# Substitutions in an antibody Fv against a bacterial tetratricopeptide repeat protein

The target was a bacterial tetratricopeptide repeat protein, or possibly one domain of it. The site lay mostly on helices and extended into the loops between them.

Target sequence: MSERDTAFDQANTHLAVGELEQAEACYREAVAADPEFFDGWHALGMTLMKQGKIKEAIGCGLQATTLEPNDLLAWTALSQMYVQDQQIAEAEFAKGNARILSLGGKVKK

Starting Fv: VH: QVQLVQSGAEVKKPGASVKVSCKASGYTSPVYSINWVRQAPGQGLEWMGEIYLKYGEKYYDEKFQGRVTMTRDTSISTAYMELSRLRSDDTAVYYCARTDIATPPGIDYWGQGTTVTVSS VL: DIQMTQSPSFLSASVGDRVTITCRASQSINSDLAWYQQKPEKAPKRLIYKASTLESGVPSRFSGSGSGTEFTLTISSLQPEDFATYYCQQSQYTLLTFGQGTKLEIK

Predicted starting complex, target first:
């Protein structure tokens, strides 16, 4: 297995038993090994959000929606992160993109 | 080695604008932001805002909303901070500083600072 | 906005002393707290992140503790190079905020 996939599997194991800080550390290793790894960025963002690390979560959500602009869950996650950050305009924008995707549309060409 | 190199000192009159540049070099993370932090003589650190170079997404402190504009040129890994309608109390050292989301949180690297003097 | 309040604003101490600087957040920031050291005419340097994790290369006489709203930076045995201004900073939310600083002076 690649370094990316090994770290990602370890992170998923930690997450499954509620070890959020350890999951975060392993997800960070996964995206460091492959900065284009969408699943890694998305999972890191969600893990950070669960810990209340909202600024860091938003950075991950921005990367995830850039890597996969037509992924519904990535935009939904980013919207939730902006709500927790009290950035209402940004949250509504991300929510709008998620709605477009839920209706079968596309966000980027 | 990450390095942030800022443009040189500026002397301005009240009412003018100033634009400070910050060039990032060395290893680059795919996701980082450039923060702008100023420090008036004898005073503390004051966060002004940040911009993500890759995305152009930006956040300003309310105190500077309407007077500050942060931009970037990704082709030369450079961020810019422009402050308009300068007043004498804008005299400060202006730092750019990096936050990398792939590593431990917070500002991890600082530029050398740019002195901006606003005097009549 | 999250207000960060440092105490004391000034601290006079001697080489070899143990000093403690405190930082209070206006609401919980969990452990999203960093400590910076700034010497005259230099950019700040990060000493501690995540409230208690030492940055690489920072001497072990520096330590941080706390979570939620109350945090401390401790220098166990002051050295001549430790006389500087110290700042705390929260990074839990996008709008970053610094404490007002604590100037640590010799004697």
């Amino acid at each position: 297995m690649s370094e990316r996939d090994t770290a990602f599997d370890q992170a998923n194991t930690h997450l499954a038993v509620g070890e959020l800080e350890q999951a975060e550390a392993c997800y960070r290793e996964a995206v460091a090994a492959d900065p284009e790894f969408f699943d890694g960025w998305h999972a890191l963002g969600m893990t950070l959000m669960k810990q209340g690390k909202i600024k860091e979560a938003i950075g991950c959500g921005l990367q995830a929606t850039t890597l996969e602009p037509n992924d519904l869950l990535a935009w939904t996650a980013l919207s939730q992160m902006y709500v927790q950050d009290q950035q209402i305009a940004e949250a509504e924008f991300a929510k709008g993109n998620a709605r477009i995707l839920s209706l079968g549309g596309k966000v980027k060409k | 080695q990450v390095q942030l190199v800022q443009s040189g000192a500026e002397v301005k009159k009240p009412g003018a604008s100033v634009k400070v540049s910050c060039k990032a070099s060395g290893y680059t993370s795919p996701v980082y932001s450039i923060n702008w932090v100023r420090q008036a003589p004898g005073q503390g650190l004051e966060w002004m805002g940040e911009i993500y170079l890759k995305y152009g997404e930006k956040y300003y402190d309310e105190k500077f909303q309407g007077r500050v504009t942060m931009t970037r040129d990704t082709s030369i890994s450079t961020a810019y901070m422009e402050l308009s309608r300068l007043r004498s109390d804008d005299t400060a050292v202006y730092y750019c500083a990096r936050t990398d989301i792939a590593t431990p949180p917070g500002i991890d690297y600082w530029g050398q600072g740019t002195t901006v003097t606003v005097s009549s | 906005d999250i207000q960060m309040t440092q105490s004391p604003s000034f601290l006079s101490a001697s080489v070899g002393d143990r000093v403690t600087i405190t930082c209070r957040a206006s609401q919980s920031i969990n452990s999203d707290l960093a400590w910076y050291q700034q010497k005259p005419e230099k950019a700040p340097k990060r000493l501690i992140y995540k409230a208690s994790t030492l940055e690489s290369g920072v001497p072990s006489r520096f330590s941080g503790s706390g979570s939620g709203t109350e945090f401390t930076l401790t220098i166990s045995s002051l050295q001549p190079e430790d006389f500087a201004t110290y700042y705390c900073q929260q990074s839990q939310y996008t709008l970053l905020t610094f404490g007002q600083g604590t100037k640590l002076e010799i004697k």

Antibody residues carry the prefix H: (heavy chain) or L: (light chain), and target residues have none. Numbering is sequential along each chain and follows no antibody scheme. Each round was compared with the parent sequence, meaning the best design up to that point. All structures and binding effects described here were predicted computationally, and none was measured in a laboratory.

## The CDR-H3 prolines

Round 1 tested H:P105N, replacing a proline that rested against E56. The variant ranked far lower and was discarded. It could not be placed reliably on the target, so its contacts offered no explanation, although proline may have been holding the loop in shape.

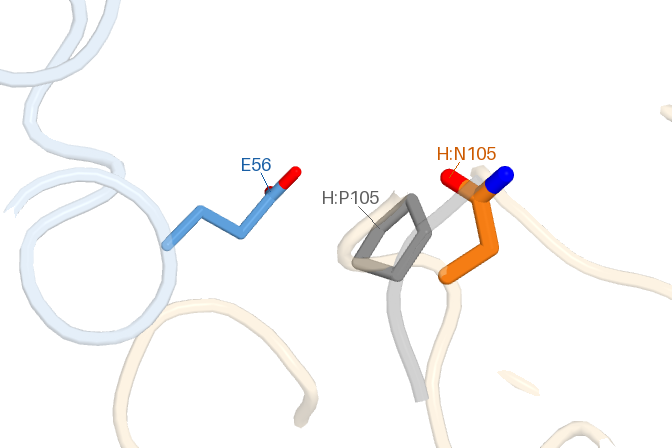
H:P105N beside target E56, with the variant overlaid on the parent's pose (old side chain gray, new side chain orange, target residues blue). Throughout, dashed lines are the polar contacts of just the one model drawn; a bond that most other predictions lack is treated as absent in the text.

Round 2 introduced H:P104T at the adjacent proline, which had no consistent contact with the target. Predicted binding was greatly improved, and the variant became the parent sequence. Threonine made no lasting contact either, but H:P30 gained packing against Q63, and L:K50 no longer sat near the like-charged K53. The benefit was probably indirect, perhaps arising from a less constrained loop backbone.

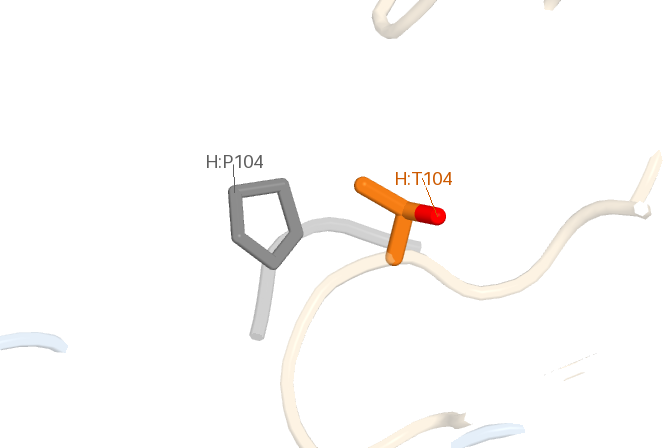
H:P104T, with no target residue near enough to be shown.

## CDR-H2 and CDR-L1

In round 3, H:Y55F removed the hydroxyl from a tyrosine that lay against L62, Q63 and T66 and hydrogen-bonded to the side chain and backbone of Q63. The substitution was predicted to be helpful and was carried forward. Phenylalanine kept the packing without the hydrogen bonds, suggesting that the hydroxyl cost more to accommodate than its bonds returned.

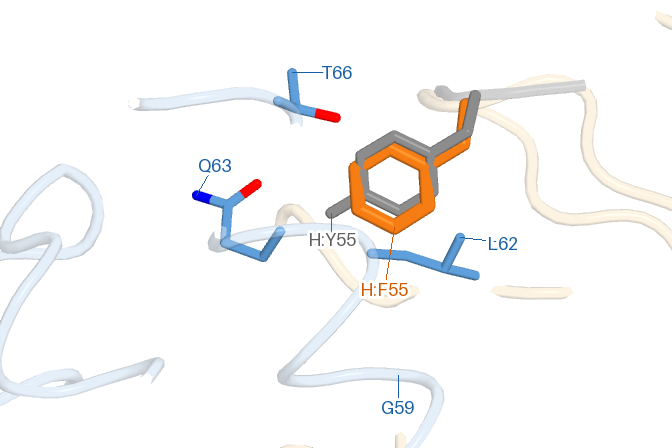
H:Y55F with target G59, L62, Q63 and T66.

Round 4 made L:D32Y, replacing an aspartate close to the similarly negative E56. This was predicted to destabilize the complex greatly and was dropped. Tyrosine packed against K53 and hydrogen-bonded to K53 and E56, but L:N30 lost its bond to the Q51 backbone and L:Q92 lost its packing against G52. The bulky ring may have displaced these neighbors, outweighing the relief of charge repulsion.

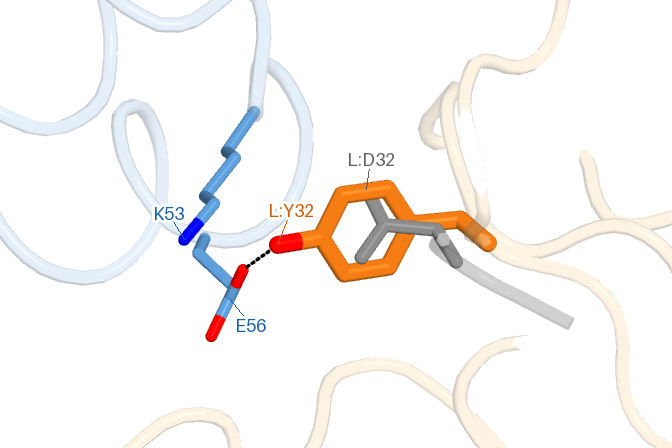
L:D32Y with target K53 and E56.

Round 5 applied H:F55H to the ring contacting L62, Q63 and T66. Predicted binding was essentially unchanged, so phenylalanine stayed. Histidine preserved the packing and added hydrogen bonds to Q63 and T66. Together with round 3, this suggested that a ring shorter than tyrosine suited the position and that hydrogen bonds there brought little net gain.

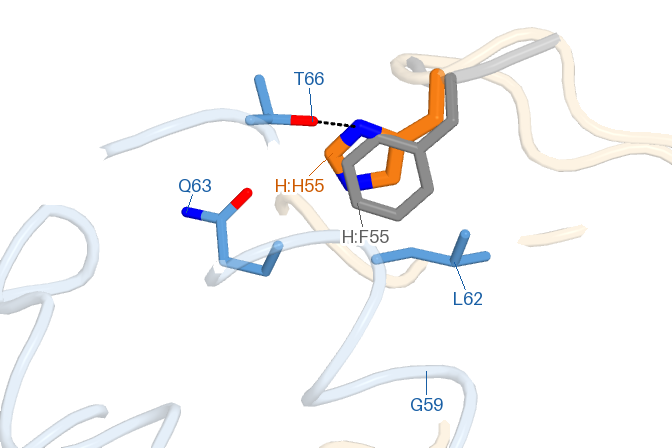
H:F55H with target G59, L62, Q63 and T66.

## CDR-H3 and CDR-L3

In round 6, H:I101V shortened an isoleucine that touched E56 and G59 and hydrogen-bonded to R28 through its backbone. The variant ranked about level with the parent sequence and was not adopted. Valine retained these contacts, while H:A102 gained packing against W41. The extra carbon of isoleucine appeared dispensable.

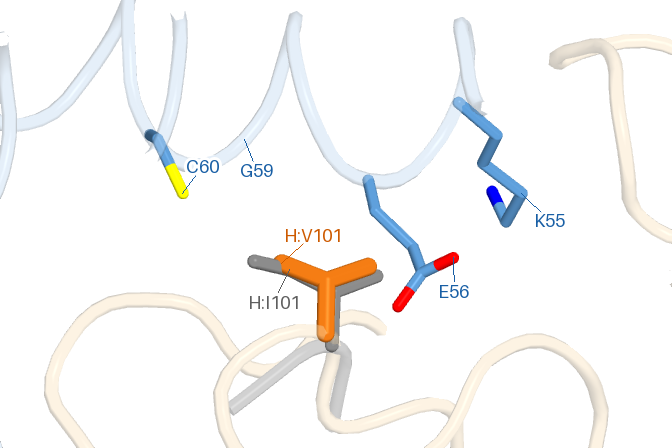
H:I101V with target K55, E56, G59 and C60.

Round 7 tested L:Y93F at a tyrosine lying against I54. The substitution was predicted to be harmless but offered no advantage and was not kept. Phenylalanine still met I54, although L:Q92 lost its packing against G52. The hydroxyl seemed to contribute little.

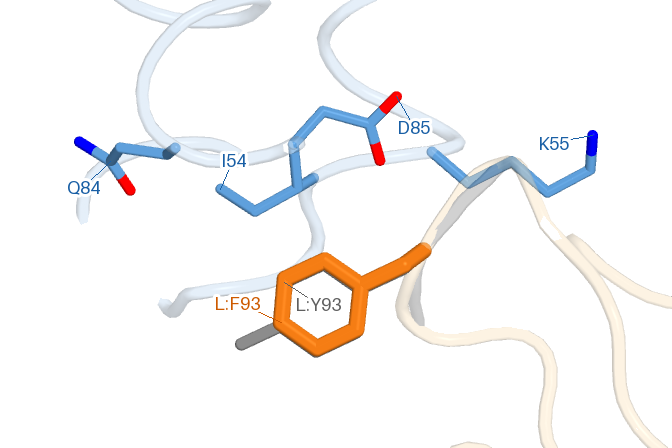
L:Y93F with target I54, K55, Q84 and D85.

Round 8 combined H:I101G/H:P105T. Both original residues packed against E56, and the isoleucine also contacted G59 and R28. Predicted binding was sharply reduced, and the pair was rejected. Glycine only grazed R28 and E56, while threonine packed against E56 and bonded to it through its own backbone. Lost nonpolar bulk and a looser loop were both plausible causes, but their effects could not be separated.

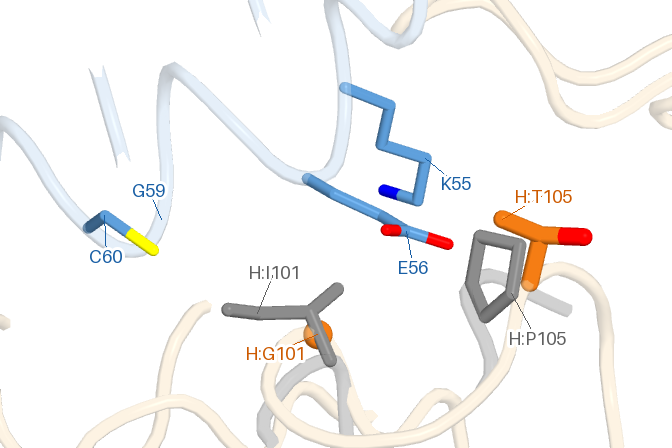
H:I101G/H:P105T with target K55, E56, G59 and C60.

In round 9, H:I101T/L:S91W changed the same isoleucine together with a serine that only brushed K55. The variant ranked far lower and was set aside. No dependable binding geometry emerged, leaving it unclear whether the polar threonine, the large tryptophan or both were responsible.

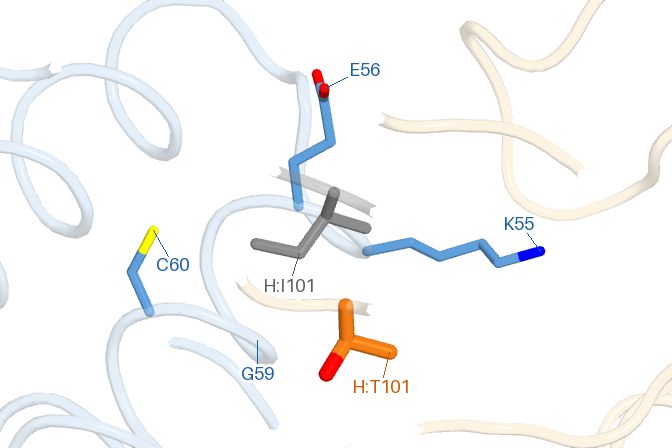
H:I101T with target K55, E56, G59 and C60.

## CDR-H1 and CDR-H3

Round 10 introduced H:P30Q at a proline nestled against P35, W41 and Q63. It was predicted to be very harmful, and proline was retained. Glutamine found no stable contact, and H:I101 came away from E56. New packing of H:V31 against Q63 and a salt bridge from L:K50 to E24 did not compensate. The compact proline ring probably fitted this largely nonpolar patch better than a flexible amide.

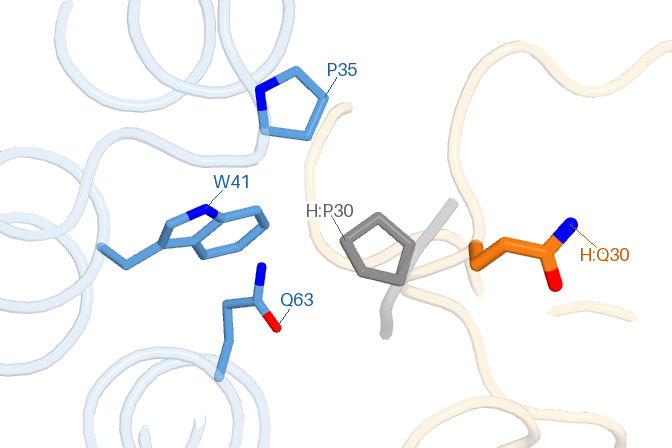
H:P30Q with target P35, W41 and Q63.

Round 11 repeated H:P105N, again removing the proline against E56, now in a parent sequence carrying H:P104T/H:Y55F. Predicted binding was greatly reduced, and the variant was discarded. The antibody shifted, and asparagine made no persistent contact. Some contacts formed, including a hydrogen bond from H:E57 to Q87, but H:P30 left W41 and Q63, and the salt bridge between H:E50 and K55 broke. These distant losses suggested that the proline helped to orient the whole interface.

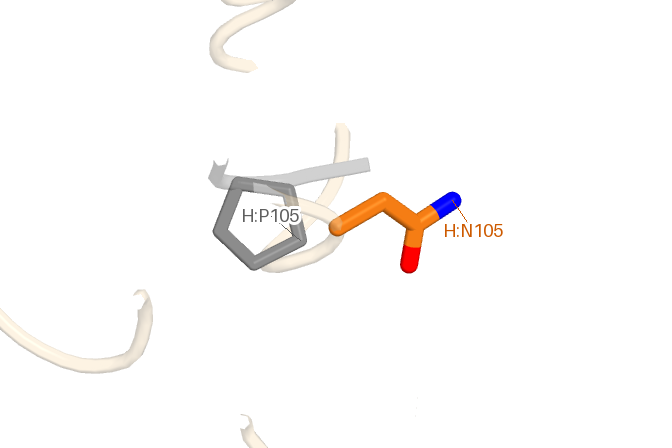
H:P105N with the parent overlaid on the variant's pose and no target residue near enough to be shown.

In round 12, H:V31M lengthened a side chain that touched W41 and G59. The variant ranked lower and was not retained. Methionine kept those contacts and reached Q63, and H:P105 gained contact with K55. However, H:P30 lost P35 and W41, and H:Y52 lost G59, so the longer side chain may have crowded its neighbors off the surface.

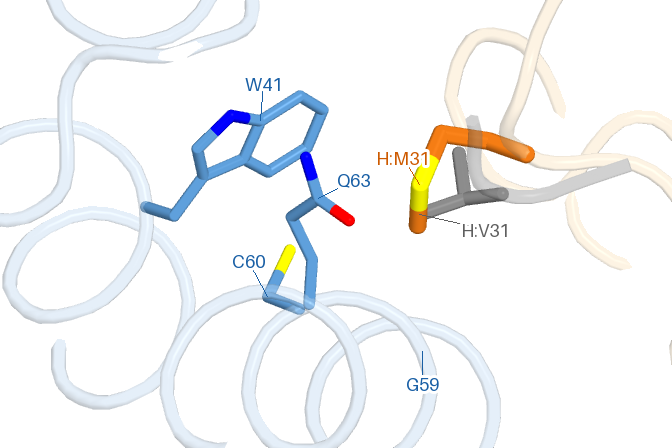
H:V31M with target W41, G59, C60 and Q63.

Round 13 tested H:I101L, exchanging the isoleucine against E56 and G59 for its isomer. This was predicted to destabilize the complex severely, and isoleucine stayed. Leucine kept the backbone bond to R28 and the E56 contact but packed against K55 in place of G59. Since valine had been tolerated, the position appeared to favor branching at the beta carbon, next to the backbone.

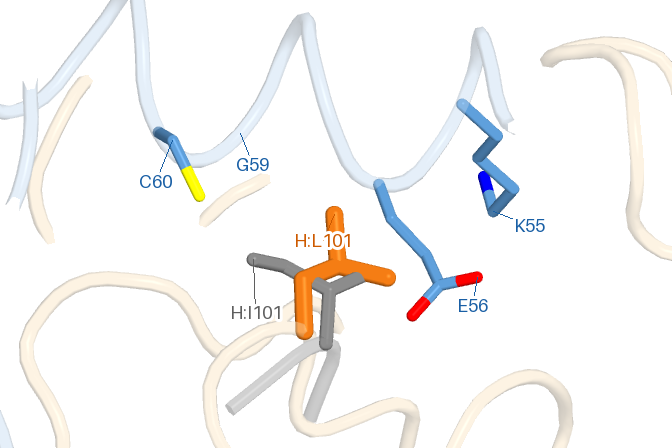
H:I101L with target K55, E56, G59 and C60.

## CDR-H2 and CDR-L3

Round 14 combined H:Y52F/H:E57L, replacing a tyrosine against G59 and L62 and a glutamate against L62. Predicted binding was improved, and the pair entered the parent sequence. The antibody settled into a different position, with H:F52 against K55 and H:L57 against I58. H:E50 and H:Y59 gained packing against K55, and H:V31 against Q63, while H:Y59 left Y82 and H:P30 left W41. Less polar side chains may have better suited I58 and the hydrocarbon stem of K55, although neither substitution could be credited alone.

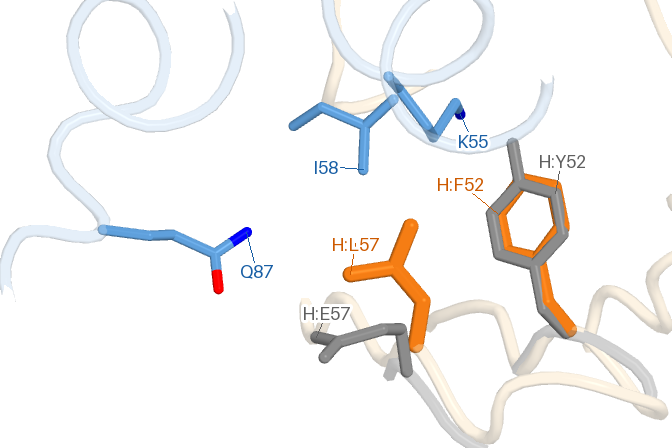
H:Y52F/H:E57L with target K55, I58 and Q87, the parent overlaid on the variant's pose.

Round 15 made L:Q92H at a glutamine hydrogen-bonded to the Q51 backbone. The variant ranked about the same and was not adopted. Histidine kept that bond and added packing against K53, suggesting that either side chain could serve as the donor.

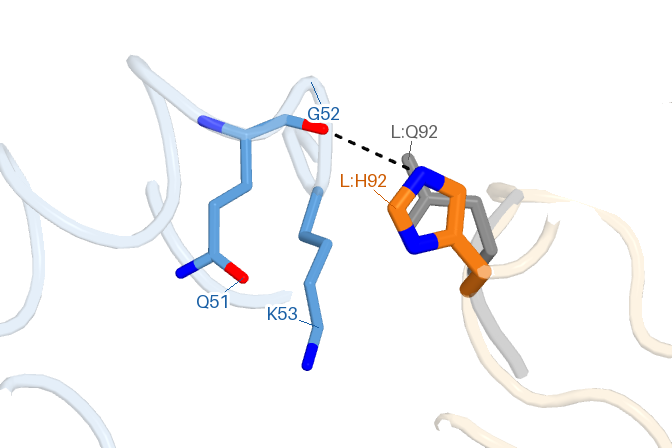
L:Q92H with target Q51, G52 and K53.

## The interface as a whole

The best design came from round 14 and carried H:Y52F/H:Y55F/H:E57L/H:P104T, with an unchanged light chain. It ranked far higher than the starting Fv, and its interface was predicted with confidence.

Final Fv: VH: QVQLVQSGAEVKKPGASVKVSCKASGYTSPVYSINWVRQAPGQGLEWMGEIFLKFGLKYYDEKFQGRVTMTRDTSISTAYMELSRLRSDDTAVYYCARTDIATTPGIDYWGQGTTVTVSS VL: DIQMTQSPSFLSASVGDRVTITCRASQSINSDLAWYQQKPEKAPKRLIYKASTLESGVPSRFSGSGSGTEFTLTISSLQPEDFATYYCQQSQYTLLTFGQGTKLEIK

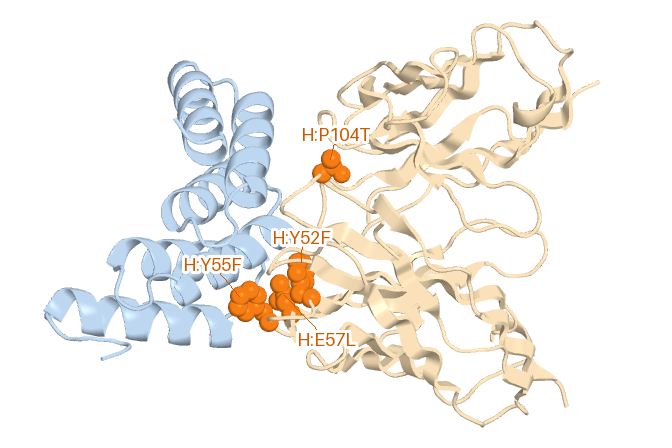
The final complex, with the target pale blue, the antibody pale orange and the side chains that differ from the start shown as orange spheres.

The predictions favored an interface carried mainly by the heavy chain. Compact H:P30 and H:V31 covered P35, W41 and Q63, and phenylalanine or histidine at H:55 suited the surface around L62. The nonpolar pair H:F52 and H:L57 met K55 and I58, beside the salt bridge from H:E50 to K55. In CDR-H3, the preferred residues were isoleucine or valine at H:101, with its backbone bonded to R28, threonine over proline at H:104, and proline at H:105. The light chain supplied polar contacts, including a hydrogen bond from L:92 to Q51 and salt bridges from L:D32 to K53 and from L:K50 to E21.

The predictions disfavored longer side chains at H:30 and H:31, leucine at H:101, asparagine at H:105 and tyrosine at L:32. Overall, they favored close-fitting, mostly nonpolar side chains over extra hydrogen bonds or bulk that disturbed neighboring contacts.